# A minibinder against a bacterial GatB/YqeY domain

The starting design is a 76-residue minibinder that lays helix 1 across a helical face of its target, a bacterial GatB/YqeY domain-containing protein, with helix 3 alongside. Every structure and every gain or loss in binding we discuss is a computed prediction, with no measurement to confirm it.

Target sequence: MSLTQRIEQEYLAAYKAKQEIVLLTLRAVKTACKLKQVDLKRPLEDADVLAVLQKEAKQRQESIELFTAANRADLADKEAAELAVLKTFLPEAMSEEALRAVVDETIARLGVASVQDMSKVMQAIMAEHKGKVDGKALSALVKARLQP

Starting design: SRRRDPDDDEDEEEREVRKQRIARLLQKLIEILQAAGFDPKAVRRAEEDFKQAAGGDDTWSTLRRIVRRLIEERRD

Computed backbone of the complex, before any changes:
Amino acid sequence: MSLTQRIEQEYLAAYKAKQEIVLLTLRAVKTACKLKQVDLKRPLEDADVLAVLQKEAKQRQESIELFTAANRADLADKEAAELAVLKTFLPEAMSEEALRAVVDETIARLGVASVQDMSKVMQAIMAEHKGKVDGKALSALVKARLQP
Amino acid sequence: SRRRDPDDDEDEEEREVRKQRIARLLQKLIEILQAAGFDPKAVRRAEEDFKQAAGGDDTWSTLRRIVRRLIEERRD
Repeated sequence: MSLTQRIEQEYLAAYKAKQEIVLLTLRAVKTACKLKQVDLKRPLEDADVLAVLQKEAKQRQESIELFTAANRADLADKEAAELAVLKTFLPEAMSEEALRAVVDETIARLGVASVQDMSKVMQAIMAEHKGKVDGKALSALVKARLQP
Repeated sequence: SRRRDPDDDEDEEEREVRKQRIARLLQKLIEILQAAGFDPKAVRRAEEDFKQAAGGDDTWSTLRRIVRRLIEERRD
């Protein structure tokens, strides 16, 4: 089942169950997908839908920061609920142990030995593990391995 | 007489979807500024700034920029 089909199925189920947070969240995703489809002039593939989901999730994360800075935890919690819905469609983040293994393997495969090659390692890992990697956590691990 | 081109129908649909996205993000802008305690005049000015700047693929960045500018100005 494609991501497009799963989103439509879960939207219809949420509509019948009157799950307002799910409806609001998936409506925004469907809108963004429609705009991306018009721009690309082809049906969306799962990778295109995944990119939309990642962008929508980032916007909720930024909204949480803005509402938290305004001392409105109630509004930040609403954004967090929408973020939780988006995360159910995203690949799960790698564990720290799995991420360390990927970092070690990538450093060995690329043959790098210094922090000057850090971005090369990060770009390779980010490309291979789209959506599964926290960039901040990755940066810390790569730096630790290349700069004792 | 000229019948509507299928491309004209798709362009009209795209404009409606963009308008809905802009309206949604405008409502979010208003909600954030009201939560931060900005008065109605400042909110209306921010709405107008957003409407003038919004229309590209990066409408969220426009919202974020306006909010951060106003918060920084108030602290100064």

Follow binder helix 1 with me. E13, E14, V17 and R18 meet the target's T31, K34, L35 and V38. Next, binder R21 and K28 form salt bridges with target E56 and E79, and binder I32 and A35 reach the target's L66, F67 and R72 region. From helix 3, binder W60, R64 and V67 cover target Q59, E62 and L66.

Each trial makes substitutions in the binder and is compared with the current lead, initially this design.

## Along helix 1

Trial 1 combines E10D, R18K, A35G and D57E, and comes out far behind in the prediction, with no reliable placement on the target. Binder R18 rests on target L35 in the current lead, and binder A35 on target F67 and R72. Glycine gives up the methyl group and tends to loosen a helix, but we cannot separate its effect from the others.

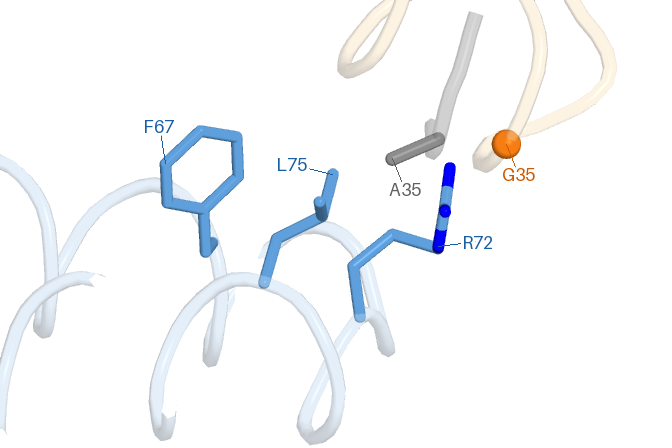
A35G beside target F67, R72 and L75, with the old side chain gray, the new one orange and target residues blue. In every panel, a dashed line is a polar contact in that particular model; only those that persist from model to model count as bonds in the text.

Trial 2 makes R21H and I32W, giving a much poorer predicted binder that finds no convincing pose. Histidine is unlikely to keep arginine's salt bridge to target E56, and tryptophan may be too large for isoleucine's place against target L66 and F67. Either could be responsible.

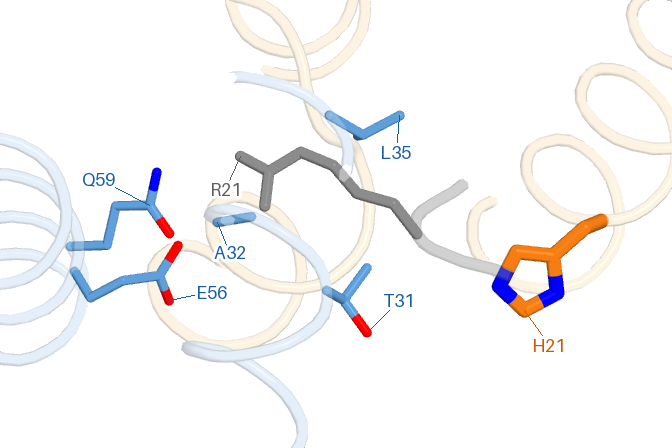
R21H, overlaid on the earlier pose, near target L35, E56 and Q59.

In trial 3, with E13Q, E14Y, A35E and D57A, the modelled interface deteriorates sharply and no dependable arrangement emerges. Binder position 13 loses the charge that pairs with target K34, a bulky ring replaces the glutamate on target V38, and a carboxylate arrives where alanine meets target F67. The starting design remains the current lead.

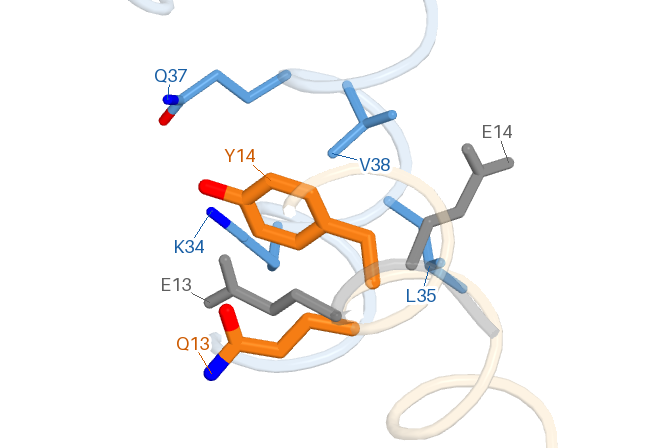
E14Y and E13Q, overlaid on the earlier pose, near target K34, L35 and V38.

## The target's L35 patch and its surroundings

Trial 4 is V17L alone, and it comes out ahead in the prediction. Leucine touches the same target residues as valine: T31, K34 and L35. Its longer reach may fill that space better, and it generally suits a helix better too. The gain comes even though binder E13 loses its salt bridge to target K34 and binder W60 packs less against target E62. This becomes the current lead.

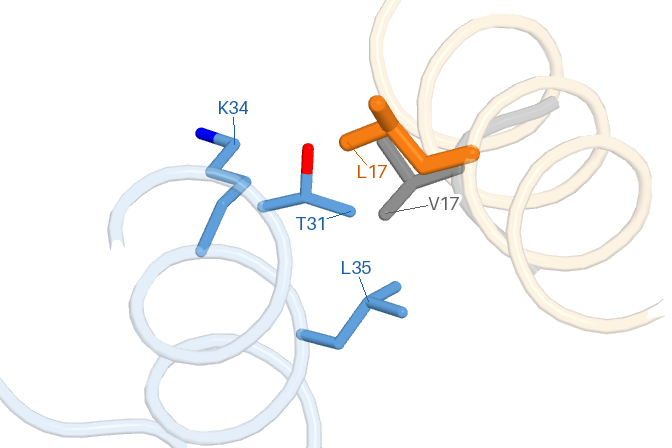
V17L among target T31, K34 and L35.

Trial 5 brings E13D, E14W, R24F and A36Q, and is a far poorer predicted binder, without a trustworthy pose. In the current lead, binder E14 sits near target D39 and binder R24 near target R60, both like-charge pairs. Removing those charges sounds helpful, but the replacements are large aromatic rings that may not fit. The cause stays open.

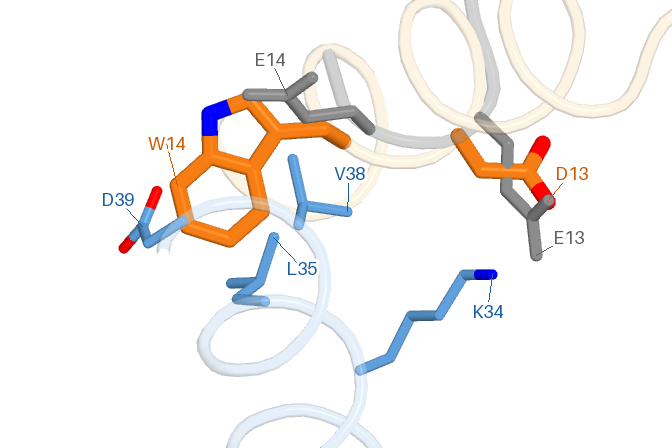
E14W and E13D, overlaid on the earlier pose, near target K34, V38 and D39.

With A35Q in trial 6, the modelled interface deteriorates greatly, and the binder no longer docks convincingly. Here we can blame a single substitution. Alanine sits against target F67 and R72, and I infer that this spot has little room for a longer, polar side chain.

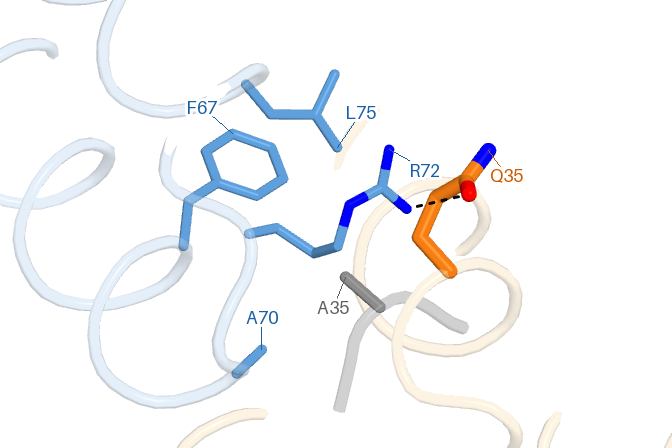
A35Q beside target F67, A70, R72 and L75.

Trial 7 pairs R21M with K28E and falls far behind in the prediction, with its placement unresolved. Binder R21 only grazes target L35 in the current lead, whereas binder K28 forms a salt bridge with target E79. Turning that attraction into repulsion is the likelier problem, although the pair cannot prove it.

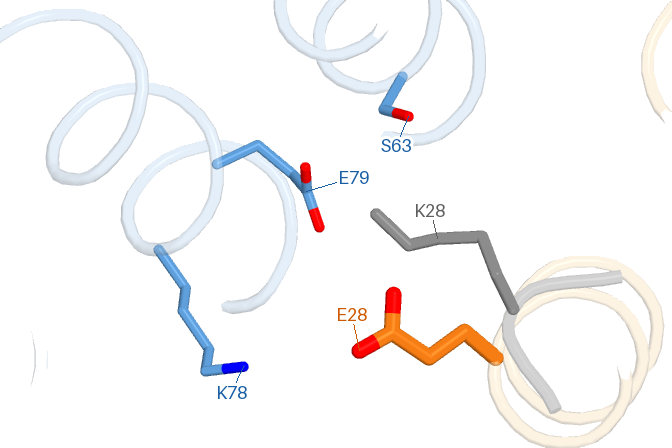
K28E, overlaid on the earlier pose, near target S63, K78 and E79.

Trial 8, L17Y with R18L, yields a much poorer predicted binder and no credible complex. Tyrosine may crowd the space leucine occupies among target T31, K34 and L35. Meanwhile, leucine at binder position 18 cannot make the salt bridge that arginine now forms with target D39.

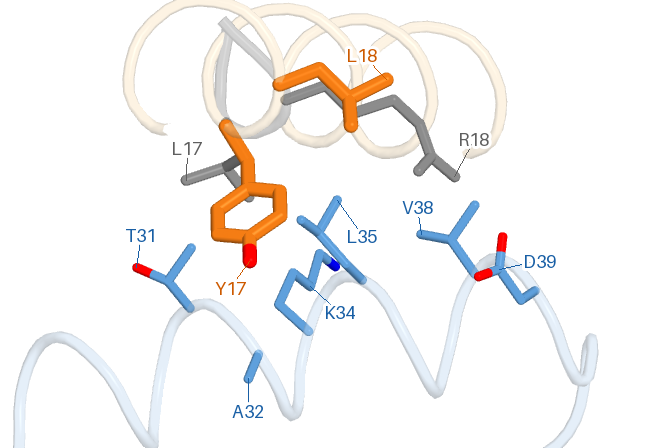
L17Y and R18L, overlaid on the earlier pose, near target T31, K34, L35 and D39.

Trial 9 tests L17Q by itself, and it lands far behind in the prediction, lacking any firm pose. Glutamine is roughly leucine's size but ends in a polar amide, which suggests that the patch around target L35 needs nonpolar contact. We keep L17.

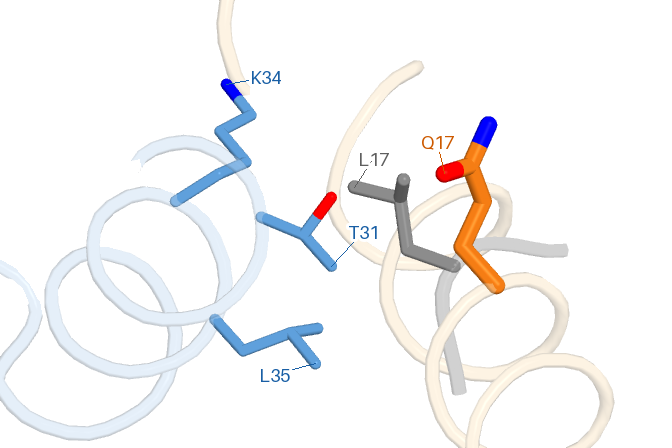
L17Q, overlaid on the earlier pose, among target T31, K34 and L35.

## The target's F67 patch and the flanking contacts

Trial 10 combines E31L and R64L, and the modelled interface improves greatly. Binder position 31 lies against target F67 both before and after, so a hydrocarbon replaces a charged side chain beside an aromatic ring. At binder position 64, the salt bridge to target E62 disappears, and leucine only brushes target E62 and L66. Better nonpolar packing on F67 is an appealing explanation, but neither substitution is tested alone. Both enter the current lead.

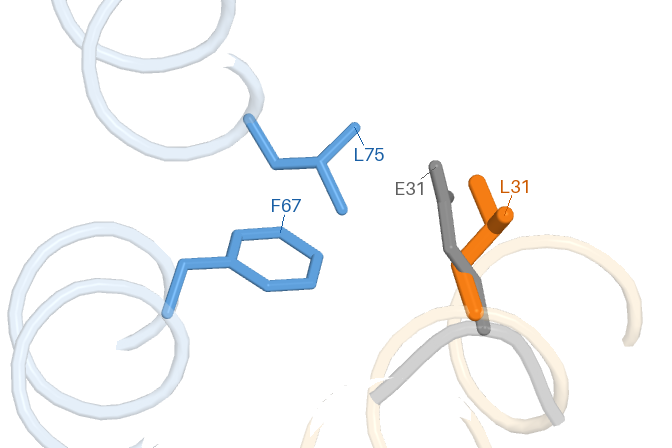
E31L beside target F67 and L75.

Trial 11 makes A35W, a far poorer predicted binder with no settled position. You might expect tryptophan to pair well with target F67, where alanine rests. But both glutamine and tryptophan have now been costly here on their own, which points to limited space whatever the polarity.

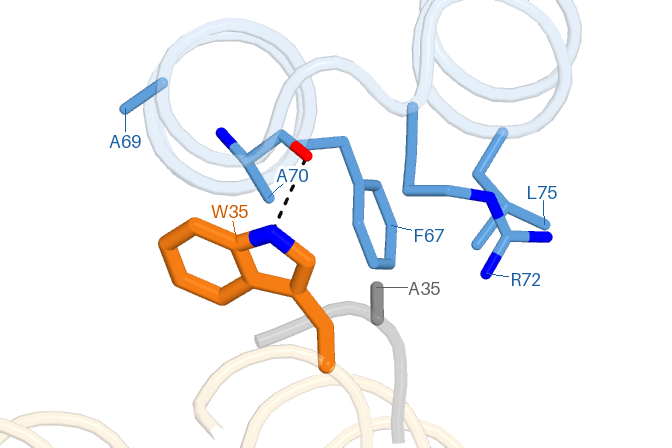
A35W near target F67, A70, R72 and L75.

In trial 12, E14K comes out about level in the prediction. Lysine keeps the contact with target V38 and forms a salt bridge with target D39, while binder E13 regains its bridge to target K34. However, binder R18 loses its own bridge to D39, so the effects may offset one another. The current lead keeps E14.

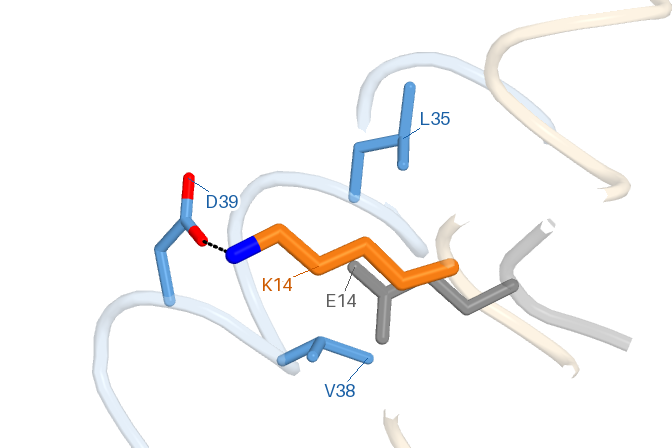
E14K beside target L35, V38 and D39.

Trial 13 makes E10T, R21Q, A36H and R68N, and the result is a better predicted binder. Where alanine only skims target A70, histidine packs against target A69 and A70 and hydrogen-bonds to the backbone of target L66. Binder T10 gives up glutamate's salt bridge to target K34, binder Q21 lightly touches target A32 and L35, and binder position 68 has no consistent contact before or after. Histidine offers the most visible explanation, though the credit belongs to the group, which is carried forward whole.

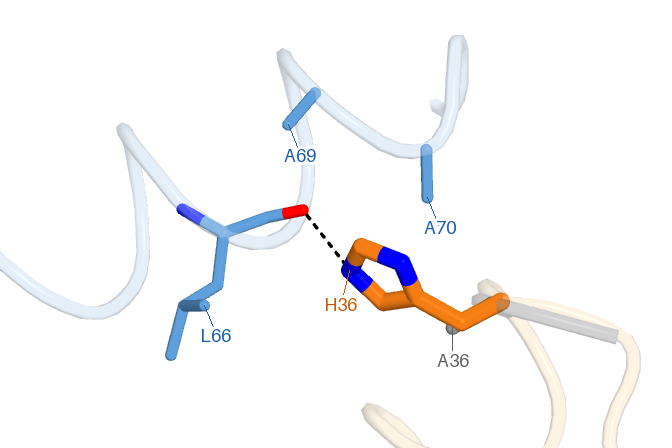
A36H beside target L66, A69 and A70.

## The middle of helix 1

Trial 14 introduces R18Q, Q21E, R24K and K28M, and the modelled interface deteriorates severely, leaving no reliable pose. The binder loses the charges behind its salt bridges from R18 to target D39 and from K28 to target E79. Lysine may also fail to reproduce binder R24's packing on target A28. Lost charge pairing is a plausible cause, but it is not isolated.

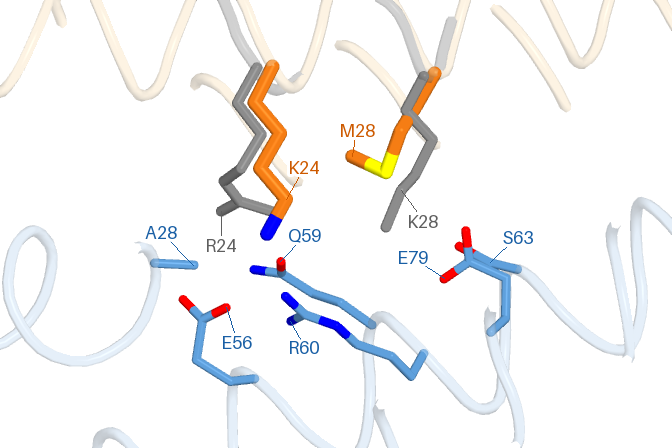
R24K and K28M, overlaid on the earlier pose, near target A28, R60 and E79.

Q21M, in trial 15, leaves the modelled interface about as good as before. Glutamine grazes target A32 and L35, and methionine grazes just L35, so little seems to depend on either. That strengthens our suspicion of K28E in trial 7, although the surrounding design has changed. Q21 stays.

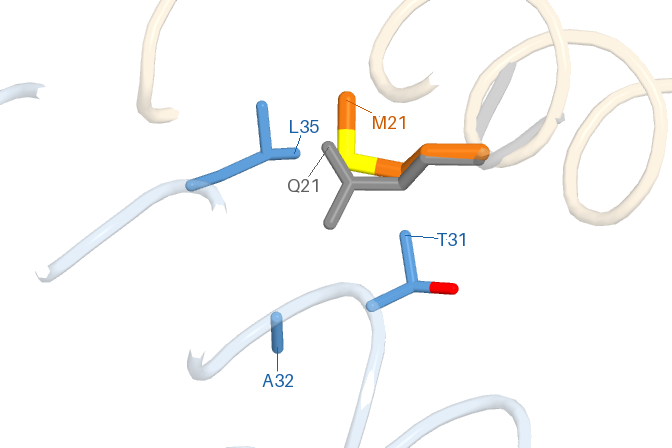
Q21M near target T31, A32 and L35.

## Helix 3 and both ends of the helix 1 contact

Trial 16 combines E14L, L17M, R18I and H36V, and comes out far behind in the prediction. The binder shifts: L14 moves onto target K34, and M17 trades target L35 for K30. Binder I18 still touches target L35 but cannot pair with D39, and binder V36 keeps only a faint contact with target A70. New contacts form around target L24, A28 and T31, but binder A35 leaves target F67 and binder V67 leaves target L66. Extra hydrophobic residues seem a poor exchange for the specific polar contacts.

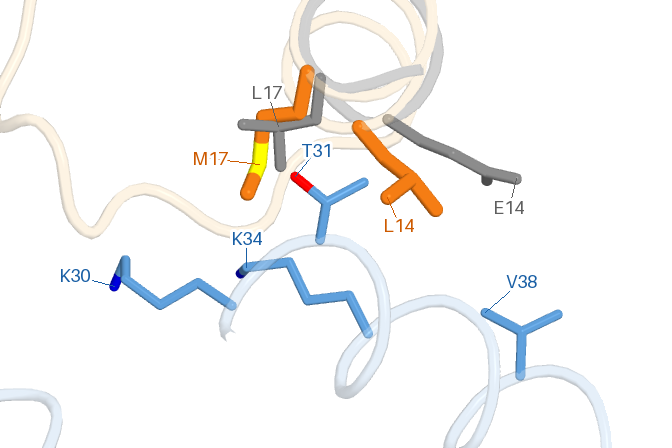
L17M and E14L, with the old binder laid onto the new pose, near target K30, T31, K34 and V38.

Trial 17 makes V67Y, and it is neither a better nor a poorer predicted binder to any clear degree. Both side chains pack against target L66, and binder D57 is no longer close to the like charge of target D39. There appears to be room for the ring but little benefit, so the current lead retains valine.

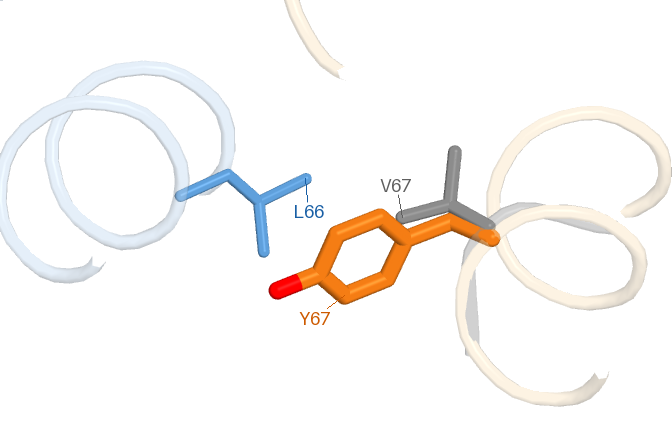
V67Y against target L66.

Trial 18 brings L17E, R18W, H36F and W60Q, and the modelled interface deteriorates markedly as the binder changes position. Binder E17 makes no lasting contact, and binder W18 lies on target T31 and L35 without a bridge to D39. Binder F36 still covers target A69 and A70, and binder Q60 still meets target Q59, but the hydrogen bonds to target L66 and E62 are gone. New salt bridges, from binder R24 to target E82 and binder D58 to target K55, apparently do not compensate.

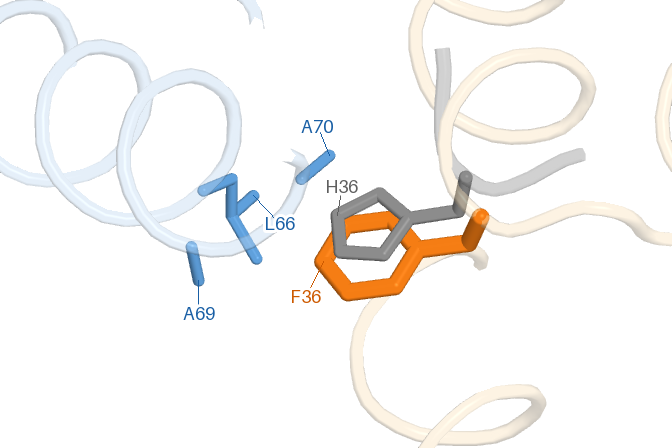
H36F beside target L66, A69 and A70.

## What this target wants

The best design is the one from trial 13, carrying E10T, V17L, R21Q, E31L, A36H, R64L and R68N. It is a far better predicted binder than the start, and its interface is modelled with confidence.

Final design: SRRRDPDDDTDEEERELRKQQIARLLQKLILILQAHGFDPKAVRRAEEDFKQAAGGDDTWSTLLRIVNRLIEERRD

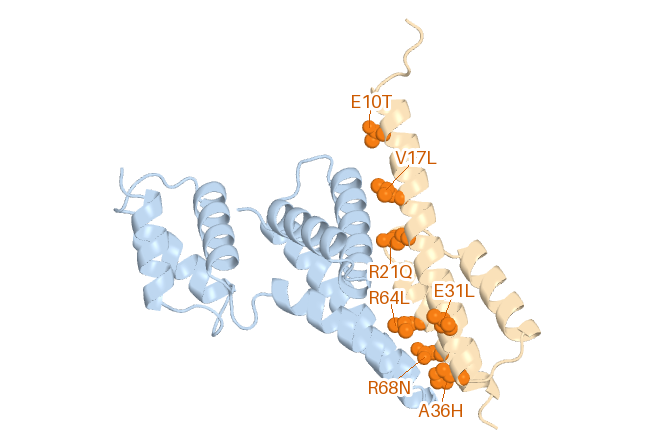
The final complex, with the target pale blue, the binder pale orange and side chains that differ from the start as orange spheres.

The predictions favor nonpolar side chains of the right size on two target patches. Against target T31, K34 and L35, binder position 17 does best with leucine among the residues tried. Around target L66 and F67, the favored arrangement is binder L31 and I32, a small alanine at 35, and valine or tyrosine at 67.

Polar contacts frame these patches: binder R18 with target D39, K28 with target E79, H36 with the backbone of target L66, and W60 with target E62. They look worth keeping, though all were changed only in combination. Binder position 14 tolerates glutamate or lysine, and position 21 glutamine or methionine.

The predictions argue against bulk at binder position 35, a polar residue at 17 and, less certainly, removing the positive charges at 18 and 28. Nor do they reward salt bridges for their own sake: every step forward here gives one up, while apparently gaining a closer fit elsewhere.